# Reading the interface of a DNA ligase minibinder

The surface this binder covers lies on the adenylation domain of an NAD-dependent DNA ligase from Caudoviricetes phages. It is formed mainly by helices near the two ends of the target chain and mixes hydrophobic patches with charged side chains.

Target sequence: MNNEEIKTLIRRRRAQMLVHSYLYYHTDDPIITDECWQFWANNLEQLQTENPKCCKIGFYDKEFKDWDGTTGMHLPSNIIIKQKAEQVSRAFHKLKETENYT

The binder has 70 residues in three helices and starts as: MKKKKKEALSELLAQLIDYAIDMDDSILDKLVKYIKSHLKVFKELPKSGLTEEEREKIFEEILKEIQKED

A model of the two together, with the target as the first chain:
């Protein structure tokens, strides 16, 4: 991967950690398992550690600079994150309800 | 059998949503509509044996198709 691809991946992983941590701590309705969350968290920590030159992307740079991937409890929860998390949750449940397999 | 198929589809749906997580909210609504209209294809996709890279290429093609619709 080149540096721009790495920055794009870091941005996506930060968004995943913010959204899924919000769903877990603030709604008690996560859409991914704790194991999946930890897998993404370890991947982000490794990406940032191995690519320090790609960590200044203008997307929660300060909040993730010293983040070790062990918990999402102290990650930010602002209105933008809340709105995205609710849209993600709504989309997931709409598809799950439309898929009428029991 | 129902549990395995249901869990595999749930994981695919989460992956699609994660792939689009940084995109405009209107894209997410279009993605939901697209998946609903092609649900039979998406039910079979987890069993296809595709690599992660091949799966991502399919996701990119779907998103390009959705963005072309006015």
């Amino acid at each position: 991967m080149n540096n721009e691809e790495i920055k794009t991946l870091i941005r996506r992983r930060r968004a995943q950690m913010l959204v899924h941590s919000y769903l877990y701590y603030h709604t008690d309705d996560p859409i991914i398992t704790d194991e999946c969350w930890q897998f993404w968290a370890n991947n982000l920590e490794q990406l940032q550690t191995e690519n320090p030159k790609c960590c200044k992307i203008g997307f929660y740079d300060k909040e993730f600079k010293d983040w070790d991937g062990t918990t999402g409890m102290h990650l930010p929860s602002n209105i933008i994150i809340k709105q995205k998390a609710e849209q993600v949750s709504r989309a997931f449940h709409k598809l799950k309800e439309t898929e009428n397999y029991t | 059998m129902k549990k395995k198929k249901k869990e595999a589809l749930s994981e695919l749906l989460a992956q699609l949503i994660d792939y689009a997580i940084d995109m405009d909210d209107s894209i997410l609504d279009k993605l939901v509509k697209y998946i609903k209209s092609h649900l039979k294809v998406f039910k079979e996709l987890p069993k296809s044996g595709l690599t992660e890279e091949e799966r991502e290429k399919i996701f990119e093609e779907i998103l390009k198709e959705i963005q072309k619709e006015d």

All structures and binding effects here are model predictions, and experiments might show something different. Each design adds replacements to the best design so far.

## Design 1

In the starting binder, Ile17 rests on the target's Val88, Ala91 and Phe92, and Tyr19 on its Arg12. In which direction do I17L and Y19F push predicted binding?

Upward, and both are kept. Leu17 trades the target's Val88 for Leu95, while Phe19 only grazes Arg12. Leucine may suit this hydrophobic patch and the binder's helix better, though either replacement could be responsible.

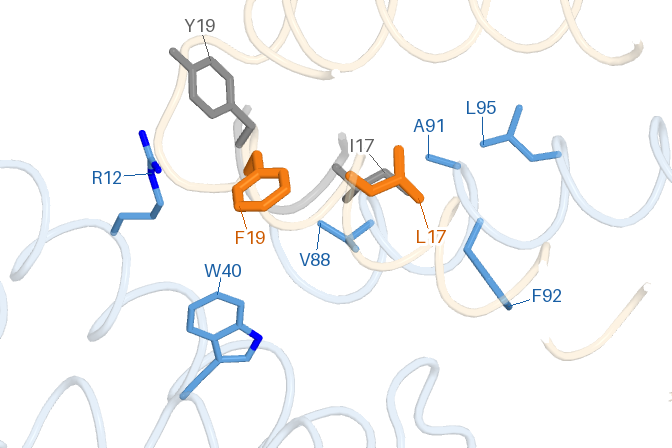
I17L and Y19F near the target's Arg12, Val88, Ala91, Phe92 and Leu95, with old side chains gray, new ones orange and target residues blue. Each close-up shows one of several predicted models, with close polar atoms joined by dashes; the description keeps to bonds found in a majority of the models.

## Design 2

Binder Ala14 touches the target's Ile31 and Phe92, and Asp22 meets its Arg11 and Arg12. What do A14P and D22Q do to predicted binding?

They impair it severely and are dropped. The binder cannot be placed reliably, so there are no new contacts to read. Proline lacks the backbone hydrogen a helix needs, making it the likelier culprit.

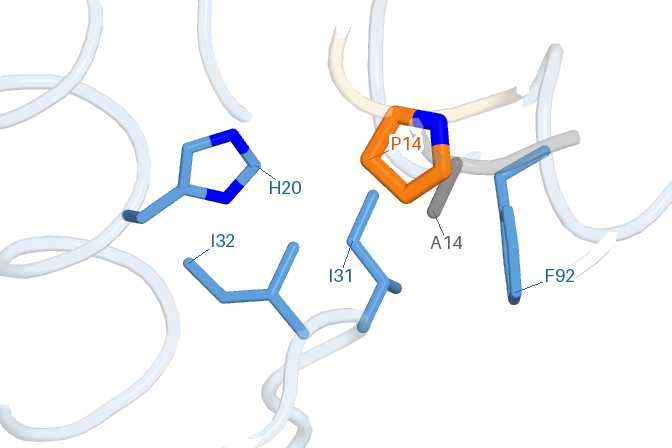
A14P with the target's His20, Ile31, Ile32 and Phe92.

## Design 3

Binder Leu13 lies against the target's Leu95, and Phe19 skims its Arg12. Which is predicted to bind more tightly, the L13E and F19W variant or the best design so far?

The best design so far, which stays. The binder shifts, and Trp19 finds no lasting contact. Glu13 pairs with the target's Lys96 but also sits near the like charge of Glu99. That repulsion or tryptophan's bulk may be the cost.

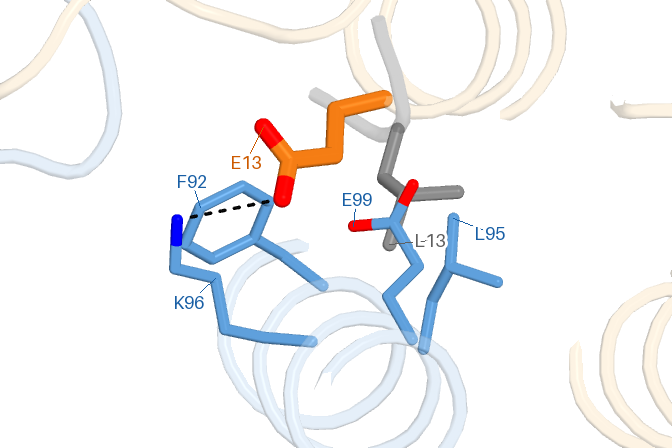
L13E with the target's Phe92, Leu95, Lys96 and Glu99.

## Design 4

In the binder's loop, Ile21 contacts the target's Ala15, Gln16 and Val19, while Asp22 meets Arg11 and Arg12. Which way do I21L and D22A move predicted binding?

Sharply downward, and the pair is discarded. No dependable bound arrangement emerges, so contacts offer no explanation. Changing two neighbors at once may unsettle this version of the loop, even if each is tolerable in another setting.

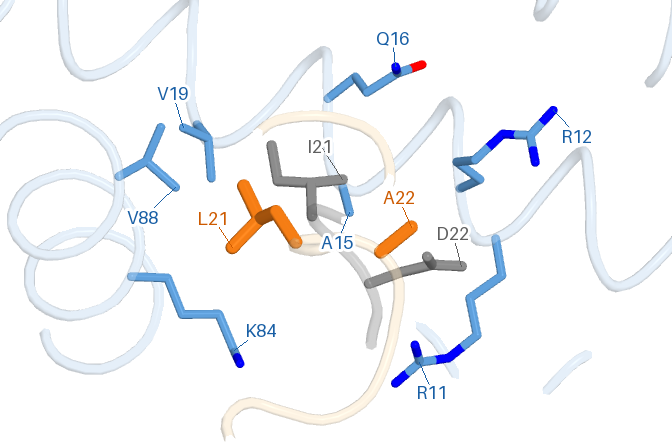
I21L and D22A with the target's Arg11, Arg12, Ala15, Gln16 and Val19.

## Design 5

Binder Lys6 hydrogen-bonds to the target's Asn100, and Asp18 to its Gln16 and His20. How do K6R and D18S affect predicted binding?

They enhance it and are carried forward. Arg6 makes only glancing contact. Ser18 still bonds to the target's His20, makes a backbone hydrogen bond with Gln16 and touches Trp40, which binder Phe19 now also reaches. A small, uncharged hydroxyl may fit here more easily, though its effect is not isolated.

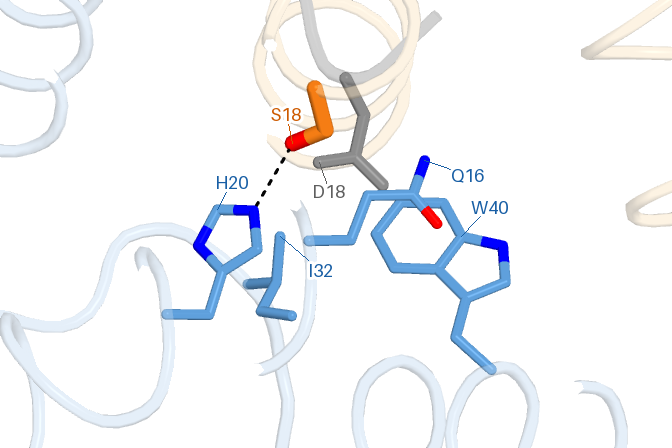
D18S with the target's Gln16, His20, Ile32 and Trp40.

## Design 6

Binder Phe19 touches the target's Trp40 and makes a backbone hydrogen bond with Arg12, while Lys43 bonds to Glu99 and Thr102. Does the F19W and K43R variant or the best design so far have the higher predicted affinity?

The best design so far does, and it is retained. Arg43 preserves the hydrogen bonds but no longer leans on the target's Glu99, and Trp19 loses the bond with Arg12. Tryptophan, now in two weaker designs, is the likelier cause.

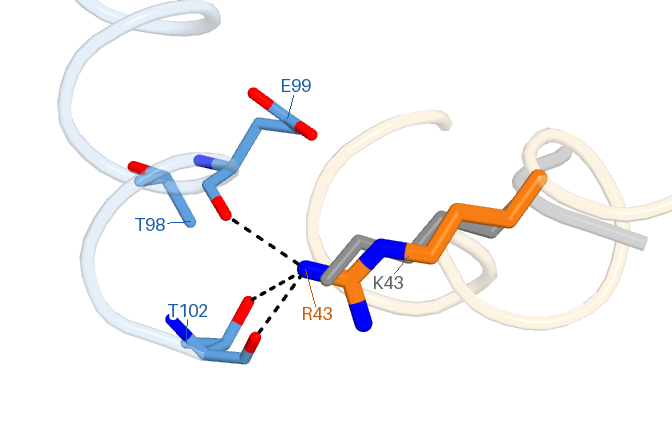
K43R with the target's Thr98, Glu99 and Thr102.

## Design 7

Binder Ile21 touches the target's Ala15, Gln16, Val19, His20 and Val88, and Lys36 lies on its Leu95 and Thr98. In which direction do I21V and K36E push predicted binding?

Upward, so both stay. Val21 gives up the target's His20 and Val88, while Glu36 forms a salt bridge with Lys94 and a hydrogen bond with Thr98. Putting a negative charge in place of a positive one near that lysine plausibly helps, though valine may contribute.

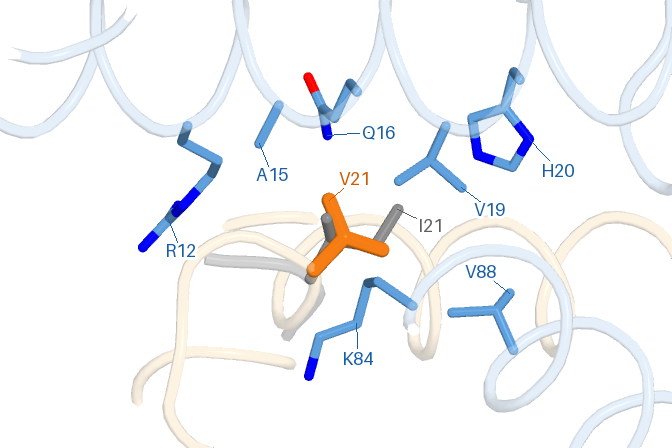
I21V with the target's Ala15, Gln16, Val19, His20 and Val88.

## Design 8

Binder Ser10 hydrogen-bonds to the target's Lys96, and Asp22 rests against its Arg11 and Arg12. What do S10Y and D22A do to predicted binding?

They leave it essentially unchanged and are not adopted. Tyr10 spreads across the target's Phe92, Lys96 and Glu99, while Ala22 touches only Arg11. Gains and losses may cancel, or both positions may be tolerant here.

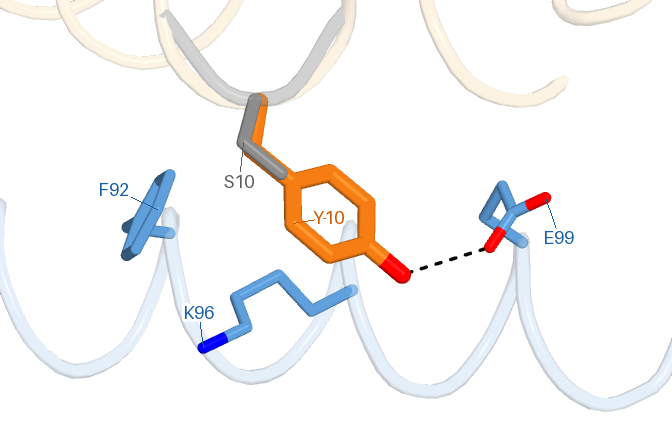
S10Y with the target's Phe92, Lys96 and Glu99.

## Design 9

Binder Lys4 has no regular partner, Phe19 touches the target's Arg12 and Trp40, Asp29 bonds to Gln87, and Leu39 lies on Thr98, Glu99 and Thr102. Which is expected to bind more tightly, the K4N, F19Y, D29G and L39I variant or the best design so far?

Neither; they look equivalent, and the variant is set aside. Tyr19 reproduces phenylalanine's contacts, Asn4 and Gly29 make none that last, and Ile39 keeps only the target's Thr102. The lost contacts appear dispensable.

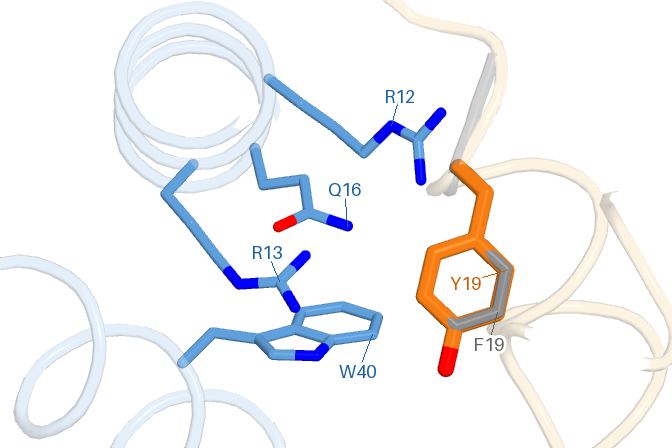
F19Y with the target's Arg12, Arg13, Gln16 and Trp40.

## Design 10

Binder Glu7 has no lasting contact, Leu9 touches the target's Glu99, Val21 meets Ala15, Gln16 and Val19, and Phe59 lies on Arg12. Where do E7R, L9V, V21I and F59M send predicted binding?

Far downward, and none is kept. Arg7 stays unengaged, Val9 still meets the target's Glu99, and Ile21 regains His20 and Val88. Met59 loses Arg12, as does the backbone of binder Phe19. An aromatic ring can lie flat against arginine, so its removal may matter, but four replacements share the result.

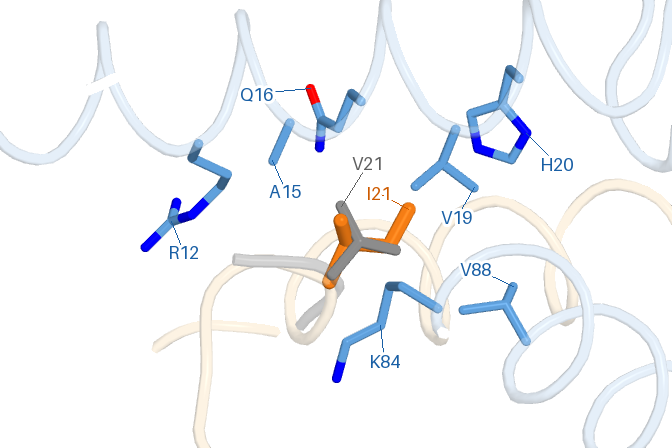
V21I with the target's Ala15, Gln16, Val19, His20 and Val88.

## Design 11

Binder Ser10 bonds to the target's Lys96, and binder Phe59 rests on Arg12. How do S10Y and F59E affect predicted binding?

They impair it and are dropped. Tyr10 bonds to the target's Glu99 and Asn100, but Glu59 finds no stable partner, despite a charge that could suit Arg12. Since S10Y was tolerated in design 8, suspicion falls on the loss of the phenylalanine, which may also support the binder's fold.

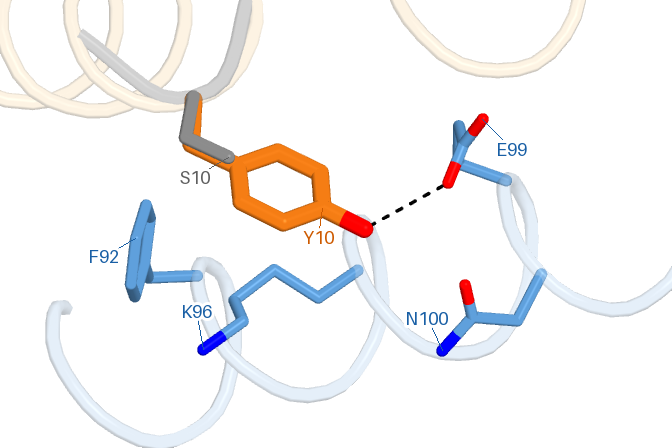
S10Y with the target's Phe92, Lys96, Glu99 and Asn100.

## Design 12

Binder Glu11 has no regular partner, Val21 touches the target's Ala15, Gln16 and Val19, Lys43 bonds to Thr102, and Glu52 meets Phe39 and Trp40. Which has the stronger predicted binding, the E11Q, V21L, K43R and E52Q variant or the best design so far?

The variant, which takes over with all four replacements. Gln11 hydrogen-bonds to the target's backbone at Ile31 and Thr33, and Leu21 extends to Lys84 and Val88. Arg43 makes only faint contact, and Gln52 keeps just Phe39.

Glutamine can donate hydrogen bonds that glutamate cannot, and leucine reaches farther than valine, so either may help. Leu21 was also part of design 4, a reminder that context matters.

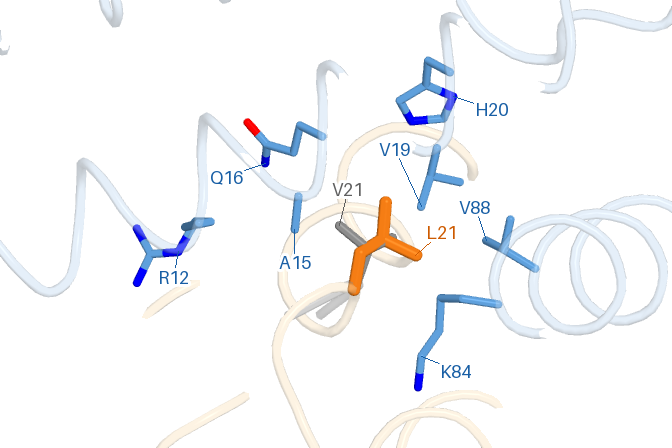
V21L with the target's Ala15, Gln16, Val19, Lys84 and Val88.

## Design 13

Binder Leu39 only brushes the target's Thr98, and Glu53 has no lasting contact. In which direction do L39R and E53K push predicted binding?

Nowhere; it stays about level, and neither is kept. Arg39 forms a salt bridge with the target's Glu99, while Lys53 remains unengaged. Water competes for charges at an interface's edge, which may explain the lack of benefit.

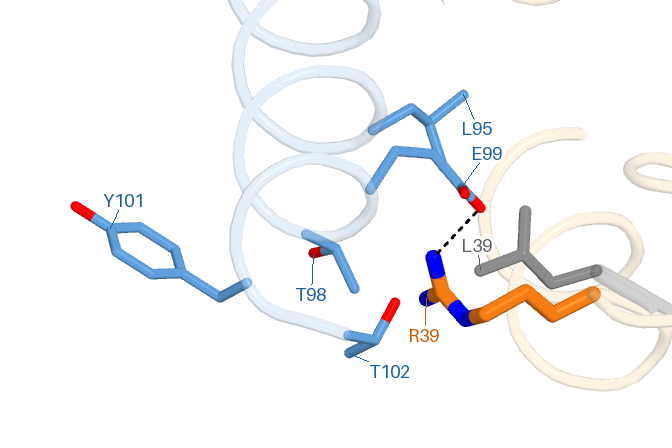
L39R with the target's Leu95, Thr98 and Glu99.

## Design 14

Binder Ser10 now touches the target's Phe92, and Leu39 grazes Thr98. What do S10D and L39R do to predicted binding?

They make no real difference and are left out. Asp10 pairs with the target's Lys96, and Arg39 pairs with Glu99 while bonding to Thr98 and the backbone of Leu95. Polar contacts here may only repay the cost of shedding water.

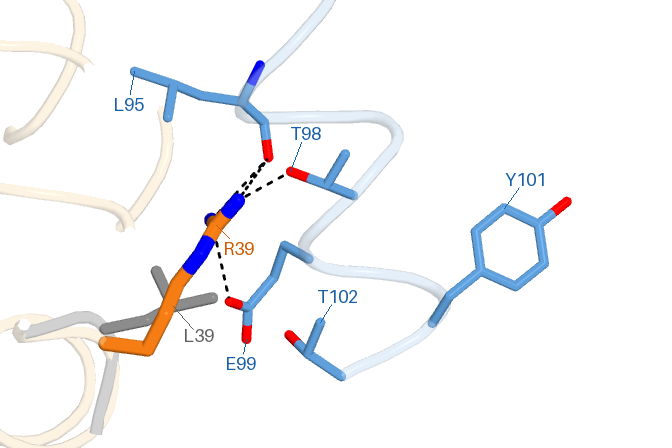
L39R with the target's Leu95, Thr98 and Glu99.

## Design 15

Binder Leu13 just reaches the target's Leu95, and Lys68 has no regular partner. Is the L13H and K68A variant or the best design so far predicted to bind more tightly?

Neither, so the best design so far stays. His13 settles against the target's Leu95, and Ala68 remains unengaged. Largely neutral histidine may be easier to accommodate near the target's Glu99 than the glutamate of design 3.

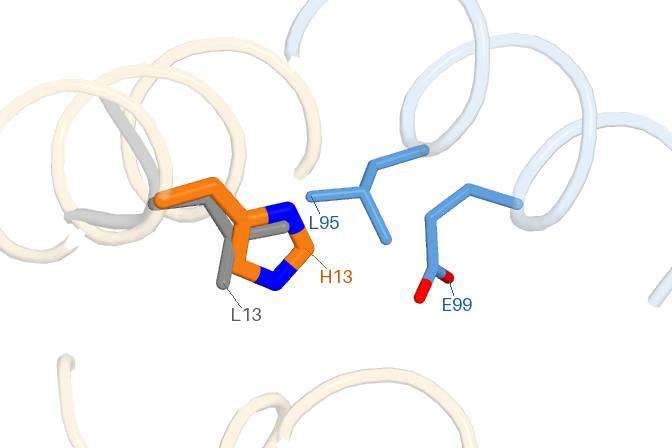
L13H with the target's Leu95 and Glu99.

## Design 16

Binder Ser10 touches the target's Phe92, and Gln11 bonds to the backbone of Ile31 and Thr33. Which way do S10R and Q11M move predicted binding?

It stays put, and both are set aside. Arg10 pairs with the target's Glu99 and bonds to Asn100, but sits near the positive Lys96. Met11 touches Thr33 without hydrogen bonding. Either the effects offset each other or glutamine's bonds are not essential.

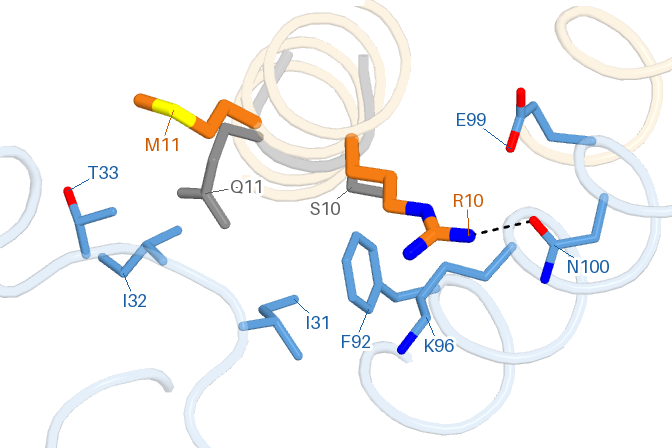
S10R and Q11M with the target's Ile31, Thr33, Phe92, Lys96, Glu99 and Asn100.

## Design 17

Binder Arg6 skims the target's Glu99 and Asn100, and Phe19 rests on Arg12. How do R6N and F19W affect predicted binding?

They impair it greatly and are dropped. Asn6 bonds to the target's Glu99, and Trp19 keeps Arg12 and adds a backbone bond, but links to Arg11, Trp40 and Gln87 disappear elsewhere. The local contacts do not explain so large a fall. Still, every design with Trp19 fares worse, suggesting that this ring is too large, although it is never tried alone.

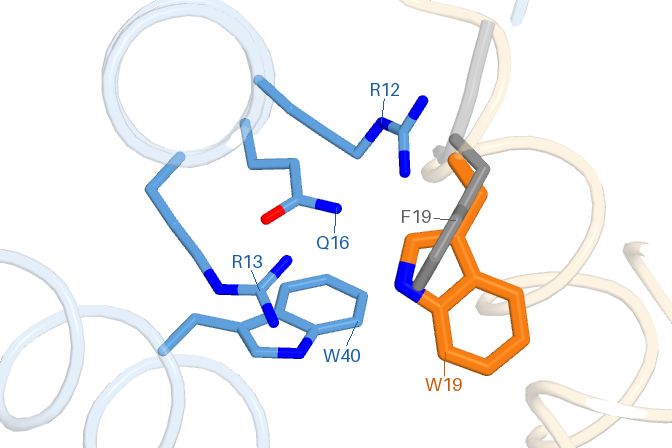
F19W with the target's Arg12, Arg13, Gln16 and Trp40.

## What this target wants from a binder

Design 12 is the best overall, with a confidently modelled interface and far better predicted binding than the start. It carries K6R, E11Q, I17L, D18S, Y19F, I21L, K36E, K43R and E52Q.

Final sequence: MKKKKREALSQLLAQLLSFALDMDDSILDKLVKYIESHLKVFRELPKSGLTQEEREKIFEEILKEIQKED

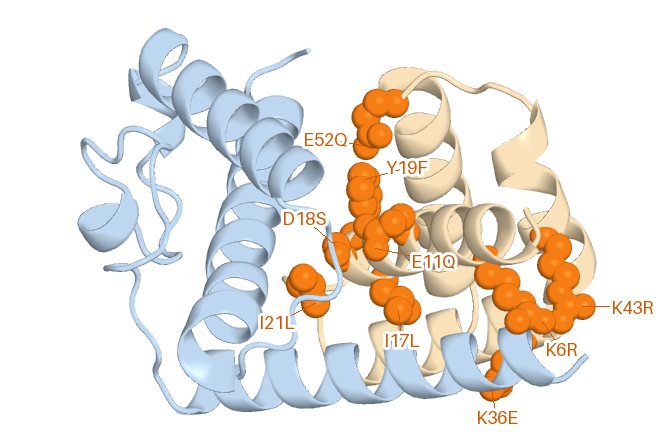
The final complex, with the target pale blue, the binder pale orange and side chains that differ from the start as orange spheres.

The predictions favor a hydrophobic center, with binder Ala14, Leu17, Leu28, Val32 and Ile35 covering the target's Val88, Ala91, Phe92 and Leu95. Aliphatic Leu21 lies on the target's Ala15, Gln16 and Val19.

Around that center, they favor matched polar groups: small Ser18 at the target's Gln16 and His20, and Gln11 at the backbone of Ile31 and Thr33, though methionine is tolerated there. The binder's acidic Asp22, Asp25, Glu36, Glu56 and Glu60 pair with the target's Arg11, Lys84, Lys94, Arg13 and Arg12, respectively.

The predictions also favor phenylalanine or tyrosine at binder position 19 and keeping the binder's Phe59, while extra salt bridges from positions 10 and 39 bring no clear gain. They argue against proline at 14, glutamate at 13, tryptophan at 19 and making I21L and D22A together. Because replacements always come in groups, these preferences remain inferences.